Antibody variants against ferrous iron transport protein A

The target is ferrous iron transport protein A, a small bacterial protein involved in iron uptake. Its site combines strands and the loop between them with a neighbouring helical patch.

Target sequence: MENEAGEKRMPLTRLPEKKRAKVVEITGGAHLRDKLMGMGVYAGRELLKLSCIGLRGPVVVKTGRSVVAIGYGMAGKITVEAL

Starting antibody Fv: VH: QVQLQQSGPRLVRPSQTLSLTCAISGDSSSEGIELVSWIRQSPSRGLEWLGRTISEFLGNNDYAVSVKSRITVNPDTSRNQFTLQLNSVTPEDTALYYCAREKGVNRKLYLAYWGQGTLVTVSS VL: QSALTQPASVSGSPGQSITISCTGTSSDGGRLGGVSWYQQHPDKAPKVLLYDVSKRPSGVSSRFSGSKSGNTASLTISGLQAEDQADYHCSSQGSNDRYVFGGGTKLTVL

Predicted structure:
């Protein structure tokens, strides 16, 4: 349910695998937010973290029926709240 | 079984763009995400990793420093294909080019399935 | 970038065991964090034998085993057979998920 220190909010990169969360905010500017929205990732959207690939590789998430890979740097700019 | 079938021209002239295609067939990833790398092999350099792309990916592809200014690897997930483009080639780019599908989780990736190889000669 | 060092050639007789070494540096991609091994017969694509130092994918003979000590990984082939005559390549992903390869080792079965 919660992460360390009782906080539910964390970067997507720190969300445990197989954990559901809701997107709280996306930093890094409007360009990044628009690209993520086009892939179904936006504030308020529920997602499921499926896996991480490698040490600094993509984070794989499921949003509805879609599965997408988000680069590590971009994933770190997505704040989520664990459900 | 997963199979990777490569295609593309075998002779390219200096300064042109080398373009190769890798088609994946058989049992693909259960999560719908394919990680594909390109590797080349020559007698003088041995095996040399060039770069990686990922299907359904938002992010920057990872490329070897030696080629990153000249290389593009793109997925075409609607056709389960991946392309390599290497610009401004010279005879030193003559090599046997492979595509390979990676497997693994967490820091334990490996080149699980390899295409048959395409020998590309860069010559006038 | 740093290279992985392999012997250029090794040889053995049928039934024997041989070991091929792969040594990196401590500087970067030469660090042996995720070592894998590939077998390549003449005019064929490489085929994975081991990953993560010692793990075998399905279908790879238990005659192939791997280990690592310090910055040196080893591939051991027990019960050598004529069809083991091939080139063997090690690779590592260091800390950046990029592959670097050793120069390859030609194994001759006499």
């Amino acid at each position: 349910m919660e992460n360390e220190a009782g906080e539910k909010r964390m970067p997507l990169t720190r969300l445990p695998e197989k954990k559901r969360a809701k997107v709280v905010e996306i930093t890094g500017g409007a360009h990044l937010r628009d690209k993520l929205m086009g892939m179904g990732v936006y504030a308020g959207r529920e997602l499921l973290k499926l896996s991480c690939i490698g040490l600094r590789g993509p984070v794989v998430v499921k949003t509805g029926r879609s599965v997408v890979a988000i680069g590590y740097g971009m994933a770190g700019k997505i704040t989520v709240e664990a459900l | 079984q997963v199979q990777l079938q490569q295609s593309g021209p075998r002779l390219v002239r200096p300064s042109q763009t080398l373009s190769l295609t890798c088609a994946i067939s058989g049992d693909s990833s259960s999560e719908g995400i394919e990680l594909v790398s390109w590797i080349r092999q020559s007698p003088s350099r041995g095996l040399e990793w060039l770069g990686r792309t990922i299907s359904e990916f938002l992010g920057n592809n990872d490329y070897a420093v030696s080629v990153k200014s000249r290389i593009t690897v793109n997925p075409d997930t609607s056709r389960n294909q991946f392309t390599l483009q290497l610009n401004s080639v010279t005879p030193e780019d003559t090599a046997l080019y492979y595509c390979a599908r990676e497997k693994g989780v967490n820091r334990k990736l490996y080149l699980a399935y390899w295409g048959q190889g395409t020998l590309v000669t860069v010559s006038s | 970038q740093s290279a992985l060092t392999q012997p250029a050639s090794v040889s053995g007789s049928p039934g024997q065991s041989i070991t091929i070494s792969c040594t990196g540096t401590s500087s970067d991609g030469g660090r042996l964090g995720g070592v894998s091994w590939y077998q390549q017969h003449p005019d064929k694509a490489p085929k994975v034998l081991l990953y993560d130092v010692s793990k075998r994918p399905s279908g790879v003979s238990s005659r192939f085993s791997g280990s690592k000590s310090g910055n040196t990984a080893s591939l051991t082939i027990s019960g050598l057979q004529a069809e083991d005559q091939a080139d063997y390549h090690c690779s590592s992903q260091g800390s950046n998920d990029r592959y670097v390869f050793g120069g390859g080792t030609k194994l001759t079965v006499l």

The binder's heavy chain is HC and its light chain LC, each numbered sequentially rather than by an antibody scheme. Every structure and binding outcome here comes from computation, and nothing is measured. Each round tests a replacement on the current lead, the best design so far.

1. Is HC R107K worth synthesizing for tighter binding? No, it is predicted to bind worse than the start. In CDR-H3, the arginine rests against target G54 and L55, while the lysine variant cannot be placed reliably. Both are positive, so arginine's reach or flat guanidinium group may matter more than charge alone.

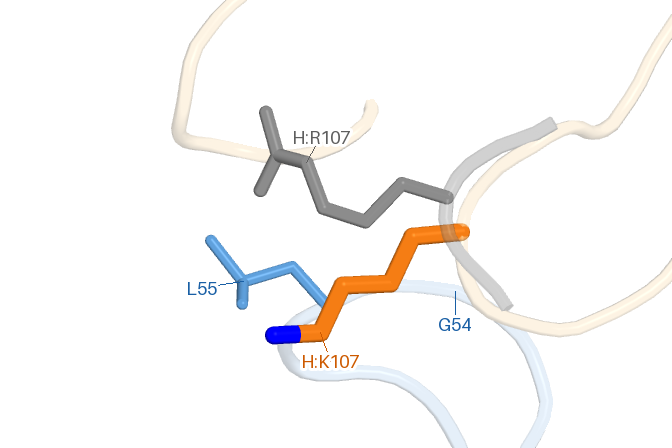
HC R107K is overlaid on the earlier pose near target G54 and L55, with the old side chain gray, the new one orange and target residues blue. Only one of the repeated predictions is pictured each time, with dashes for its possible hydrogen bonds; the text counts only contacts that most of the models share.

2. Would HC E56R bind more weakly than the current lead, or more strongly? More strongly, the prediction says, and it is carried forward. This CDR-H2 position keeps its backbone hydrogen bond with target A69, and arginine adds one to the backbone of target V67. Its side chain can donate hydrogen bonds where glutamate cannot, which plausibly suits an exposed strand edge.

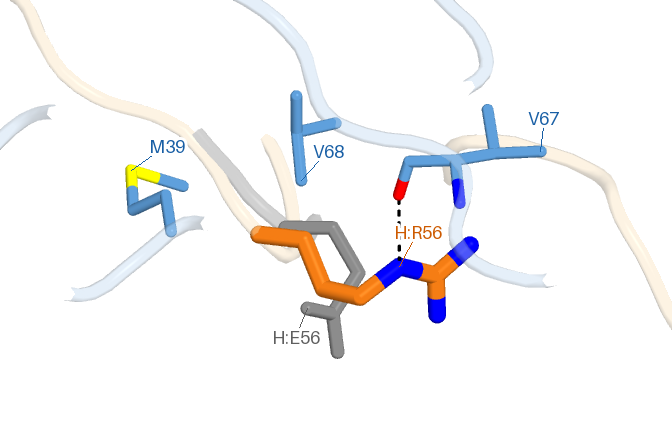
HC E56R is shown with target M39, V67 and V68.

3. Is binding preserved, improved or reduced after HC L35Y? Greatly reduced, by prediction. The CDR-H1 leucine lies against target I53, a natural hydrophobic pairing, and with tyrosine no dependable complex emerges. The larger ring and its hydroxyl may not fit there.

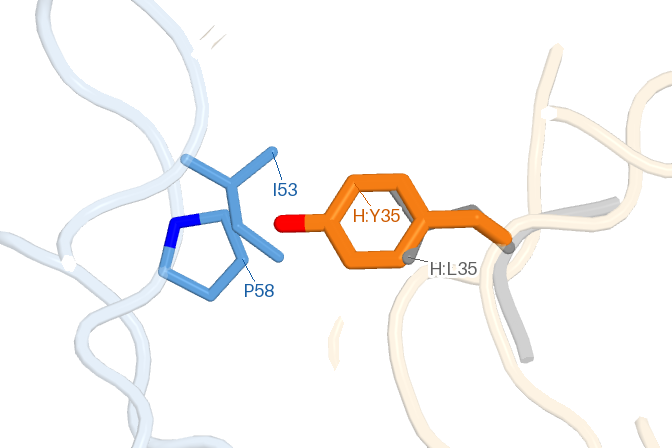
HC L35Y is laid onto the earlier pose beside target I53 and P58.

4. Up, down or flat: where does HC S55Y take binding? Far down in the prediction. The CDR-H2 serine only grazes target A69, yet the tyrosine variant has no trustworthy placement. So faint a contact explains little; perhaps the bulky ring distorts the loop.

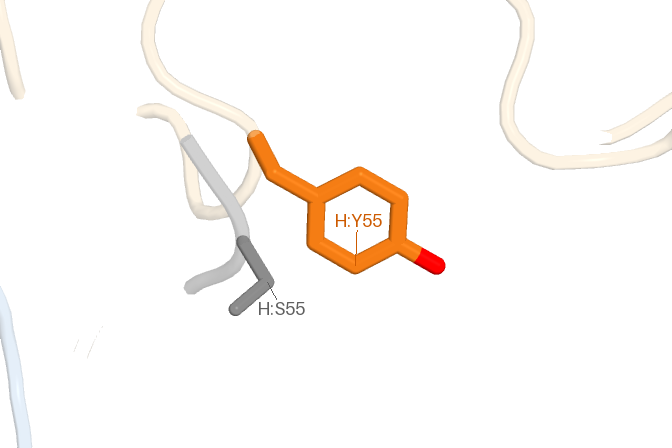
HC S55Y is shown with no target residue near enough to draw.

5. Is HC R56W bad news for binding? Yes, predicted binding suffers. Tryptophan retains the backbone pairing with target A69 but gives up arginine's hydrogen bond to the backbone of target V67. A rigid ring probably cannot place a donor where flexible arginine does.

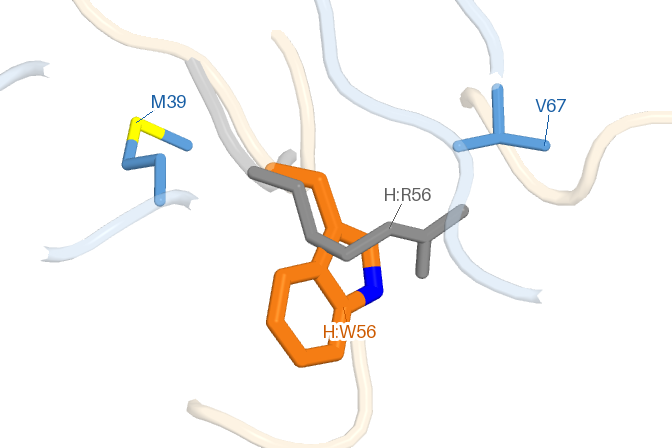
HC R56W appears beside target M39 and V67.

6. If tighter binding is the goal, is HC L58T worth making? No, it is expected to bind far worse. The CDR-H2 leucine nestles among target K35, L36, M39 and M74, while its backbone bonds with those of target A69 and G71. The threonine variant yields no reliable arrangement, perhaps because a short, polar side chain fills this largely hydrophobic patch poorly.

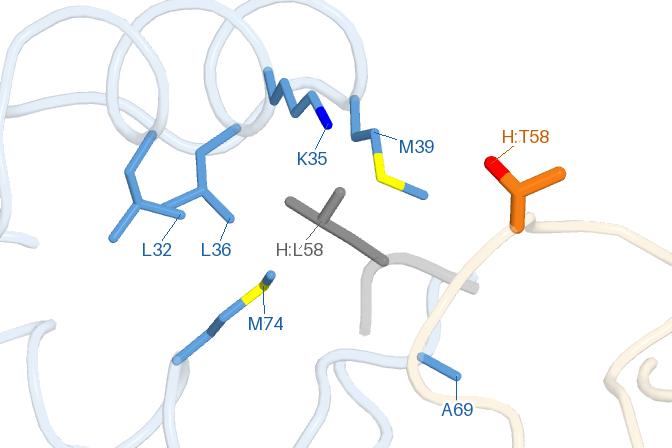
HC L58T is overlaid on the earlier pose among target L32, K35, L36, M39, A69 and M74.

7. Would HC R56I make binding weaker or stronger? Weaker, as modelled. Isoleucine keeps the backbone bond with target A69 and gains contact with target V68, but loses the hydrogen bond to target V67. As with tryptophan, hydrophobic bulk seems a poor trade for that bond.

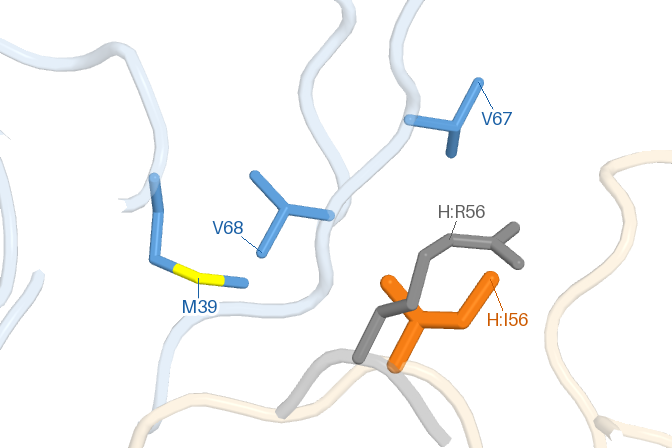
HC R56I is drawn with target M39, V67 and V68.

8. Does LC D97N preserve, improve or reduce binding? It improves predicted binding and joins the current lead. The CDR-L3 aspartate touches target G54 and L55 and hydrogen bonds to the backbone of target L55, R56 and G57. Asparagine keeps only the G54 contact and the L55 bond, so the contacts do not explain the gain. One possibility is that a neutral amide costs less to bury than a charged carboxylate.

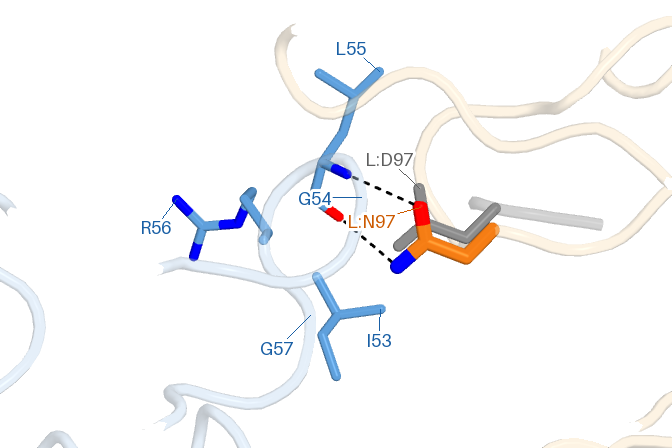
LC D97N is shown along target I53, G54, L55, R56 and G57.

9. Does binding go up, go down or stay flat with HC L58P? Computed binding goes sharply down. Leucine provides both helical packing and backbone bonds to target A69 and G71, whereas the proline variant cannot be positioned with confidence. Proline lacks a backbone NH and constrains the loop, so it probably undermines both roles.

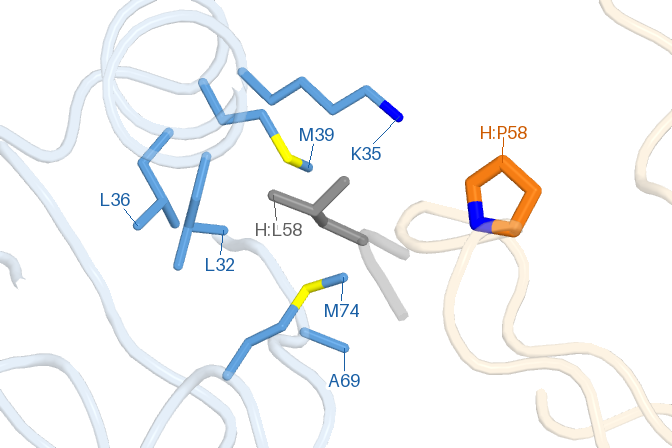
HC L58P is laid onto the earlier pose among target L32, K35, L36, M39, A69 and M74.

10. Does HC G59A spell trouble for binding? Yes, a large loss is predicted. Glycine and alanine at this CDR-H2 position both just brush target G71 and M74. Elsewhere, HC E31 gains a hydrogen bond to target S51 and HC I33 meets target V60. These contacts do not account for the loss; the loop may need a backbone shape that favors glycine.

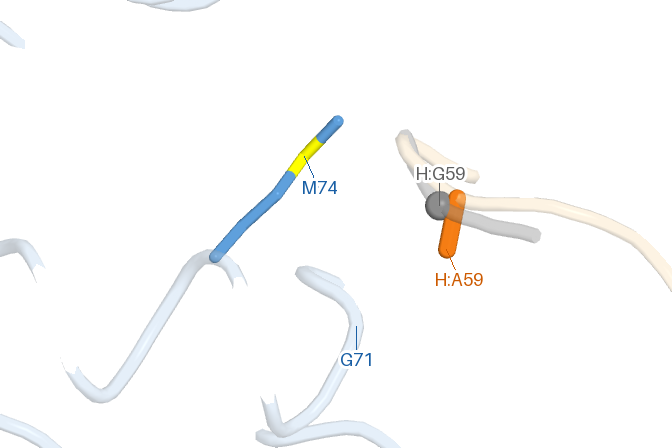
HC G59A appears with target G71 and M74.

11. Is HC G59Q worth synthesizing as a tighter binder? No, it is predicted to bind far worse. Unlike glycine, glutamine presses against target G71 and hydrogen bonds to its backbone, and LC N97 gains a bond to the backbone of target I53. However, HC L58 loses its backbone bond with target G71. Together with the alanine result, this suggests that a side chain here strains the loop.

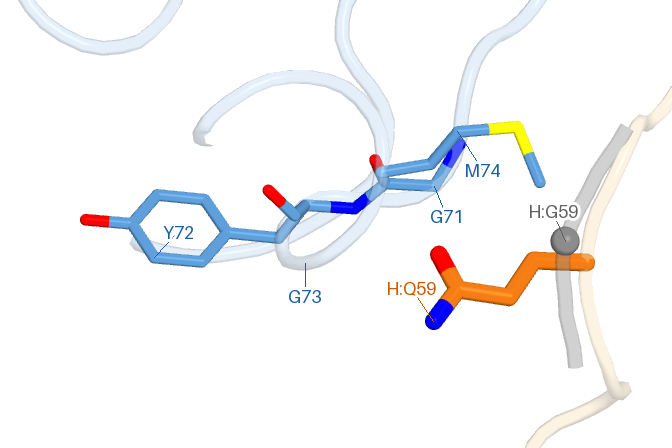
HC G59Q is shown beside target G71, Y72, G73 and M74.

12. With LC D97N now in place, would HC L58T bind more weakly than the current lead, or more strongly? Much more weakly, again by prediction. This time the variant can be placed: threonine keeps the backbone bonds to target A69 and G71 and touches target M39, I70 and M74, but loses K35 and L36. Backbone pairing apparently cannot make up for the shorter reach.

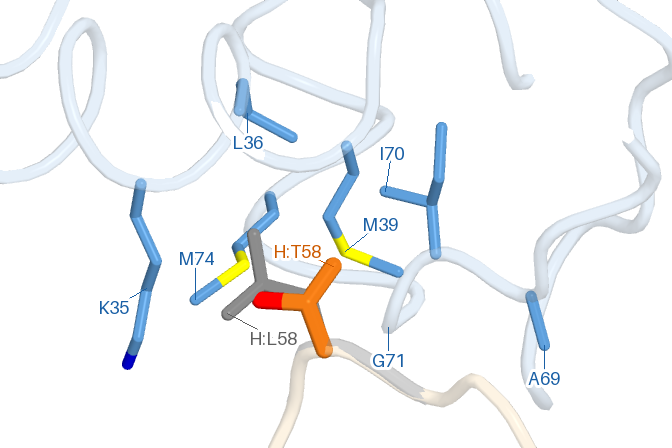
HC L58T is drawn among target K35, L36, M39, A69, I70, G71 and M74.

13. Is binding preserved, improved or reduced following LC Q93L? Roughly preserved in the prediction, and the current lead stays. The CDR-L3 glutamine skims target G54 and L55, and leucine makes no lasting contact. There seems to be little to lose at this peripheral position.

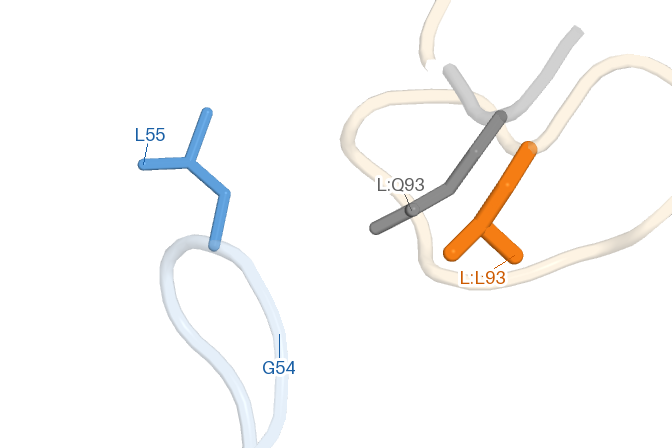
LC Q93L appears near target G54 and L55.

14. Up, down or flat: how does HC G104N affect binding? Predicted binding goes up, and the replacement is kept. The CDR-H3 glycine has no consistent contact, whereas asparagine hydrogen bonds to the backbone of target C52 and G54 and leans on target I53. A short amide can both donate and accept hydrogen bonds, which likely suits this exposed backbone.

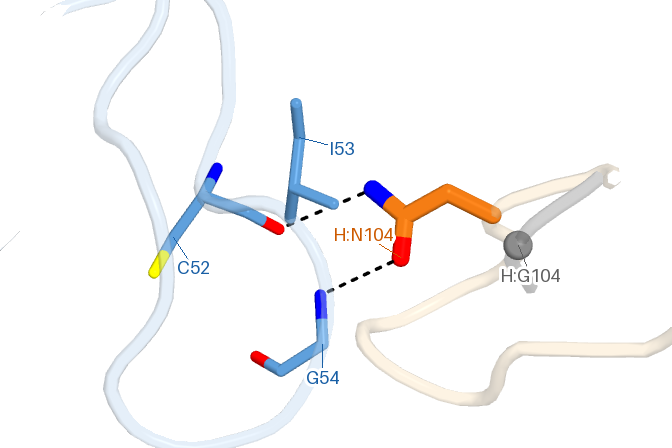
HC G104N is shown with target C52, I53 and G54.

15. Is HC F57Y bad news for binding? No, the prediction is about neutral, and phenylalanine stays. In CDR-H2, either ring sits against target P58, A69 and G71. The ring appears to do the work, with the hydroxyl adding little.

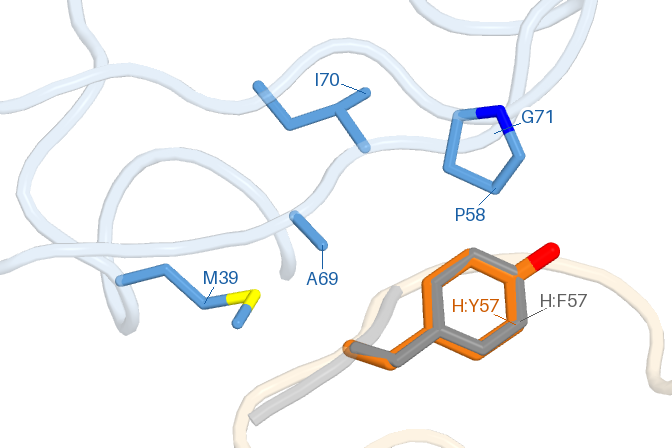
HC F57Y is drawn with target M39, P58, A69, I70 and G71.

16. Would HC L58E be worth making for tighter binding? No, it is expected to bind worse. Glutamate keeps the backbone bonds and the contacts with target K35, M39 and M74, and adds a salt bridge to K35, but loses target L36. Its length and that bridge may soften the loss compared with threonine, though a charge probably sits poorly beside the methionines.

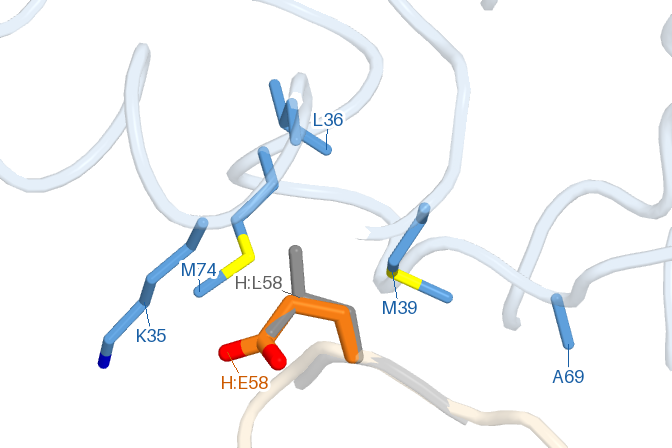
HC L58E appears among target K35, L36, M39, A69 and M74.

The best design overall carries HC E56R/G104N and LC D97N. It is predicted to bind far better than the start, and its interface is modelled with confidence.

Final sequence: VH: QVQLQQSGPRLVRPSQTLSLTCAISGDSSSEGIELVSWIRQSPSRGLEWLGRTISRFLGNNDYAVSVKSRITVNPDTSRNQFTLQLNSVTPEDTALYYCAREKNVNRKLYLAYWGQGTLVTVSS VL: QSALTQPASVSGSPGQSITISCTGTSSDGGRLGGVSWYQQHPDKAPKVLLYDVSKRPSGVSSRFSGSKSGNTASLTISGLQAEDQADYHCSSQGSNNRYVFGGGTKLTVL

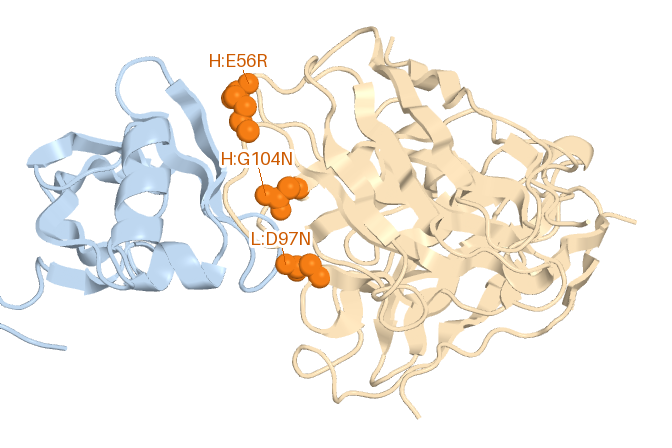
The whole final complex shows the target in pale blue and the binder in pale orange, with side chains that differ from the start as orange spheres.

What does this target want from a binder? Along its strand and helical patch, the predictions favor a CDR-H2 that pairs with the backbone of target A69 and G71. That loop does best with arginine at HC 56 to reach the backbone of target V67, an aromatic ring at HC 57 against target P58, and leucine at HC 58 among target K35, L36, M39 and M74.

Around the target's loop, they favor neutral amides at HC 104 and LC 97 that bond to backbone, and arginine at HC 107, which in the final model forms a salt bridge with target E17 despite lying near target K49. HC L35 and L109 give target I53 hydrophobic partners, while HC I33 covers target V67 and V68 and HC E31 bonds to target S51; of these four, only HC L35 is tested by replacement.

The predictions disfavor tyrosine at HC 35 or 55, hydrophobic substitutes at HC 56, threonine, proline or glutamate at HC 58, and lysine at HC 107. They also favor leaving glycine at HC 59, even where a larger residue brings new contacts.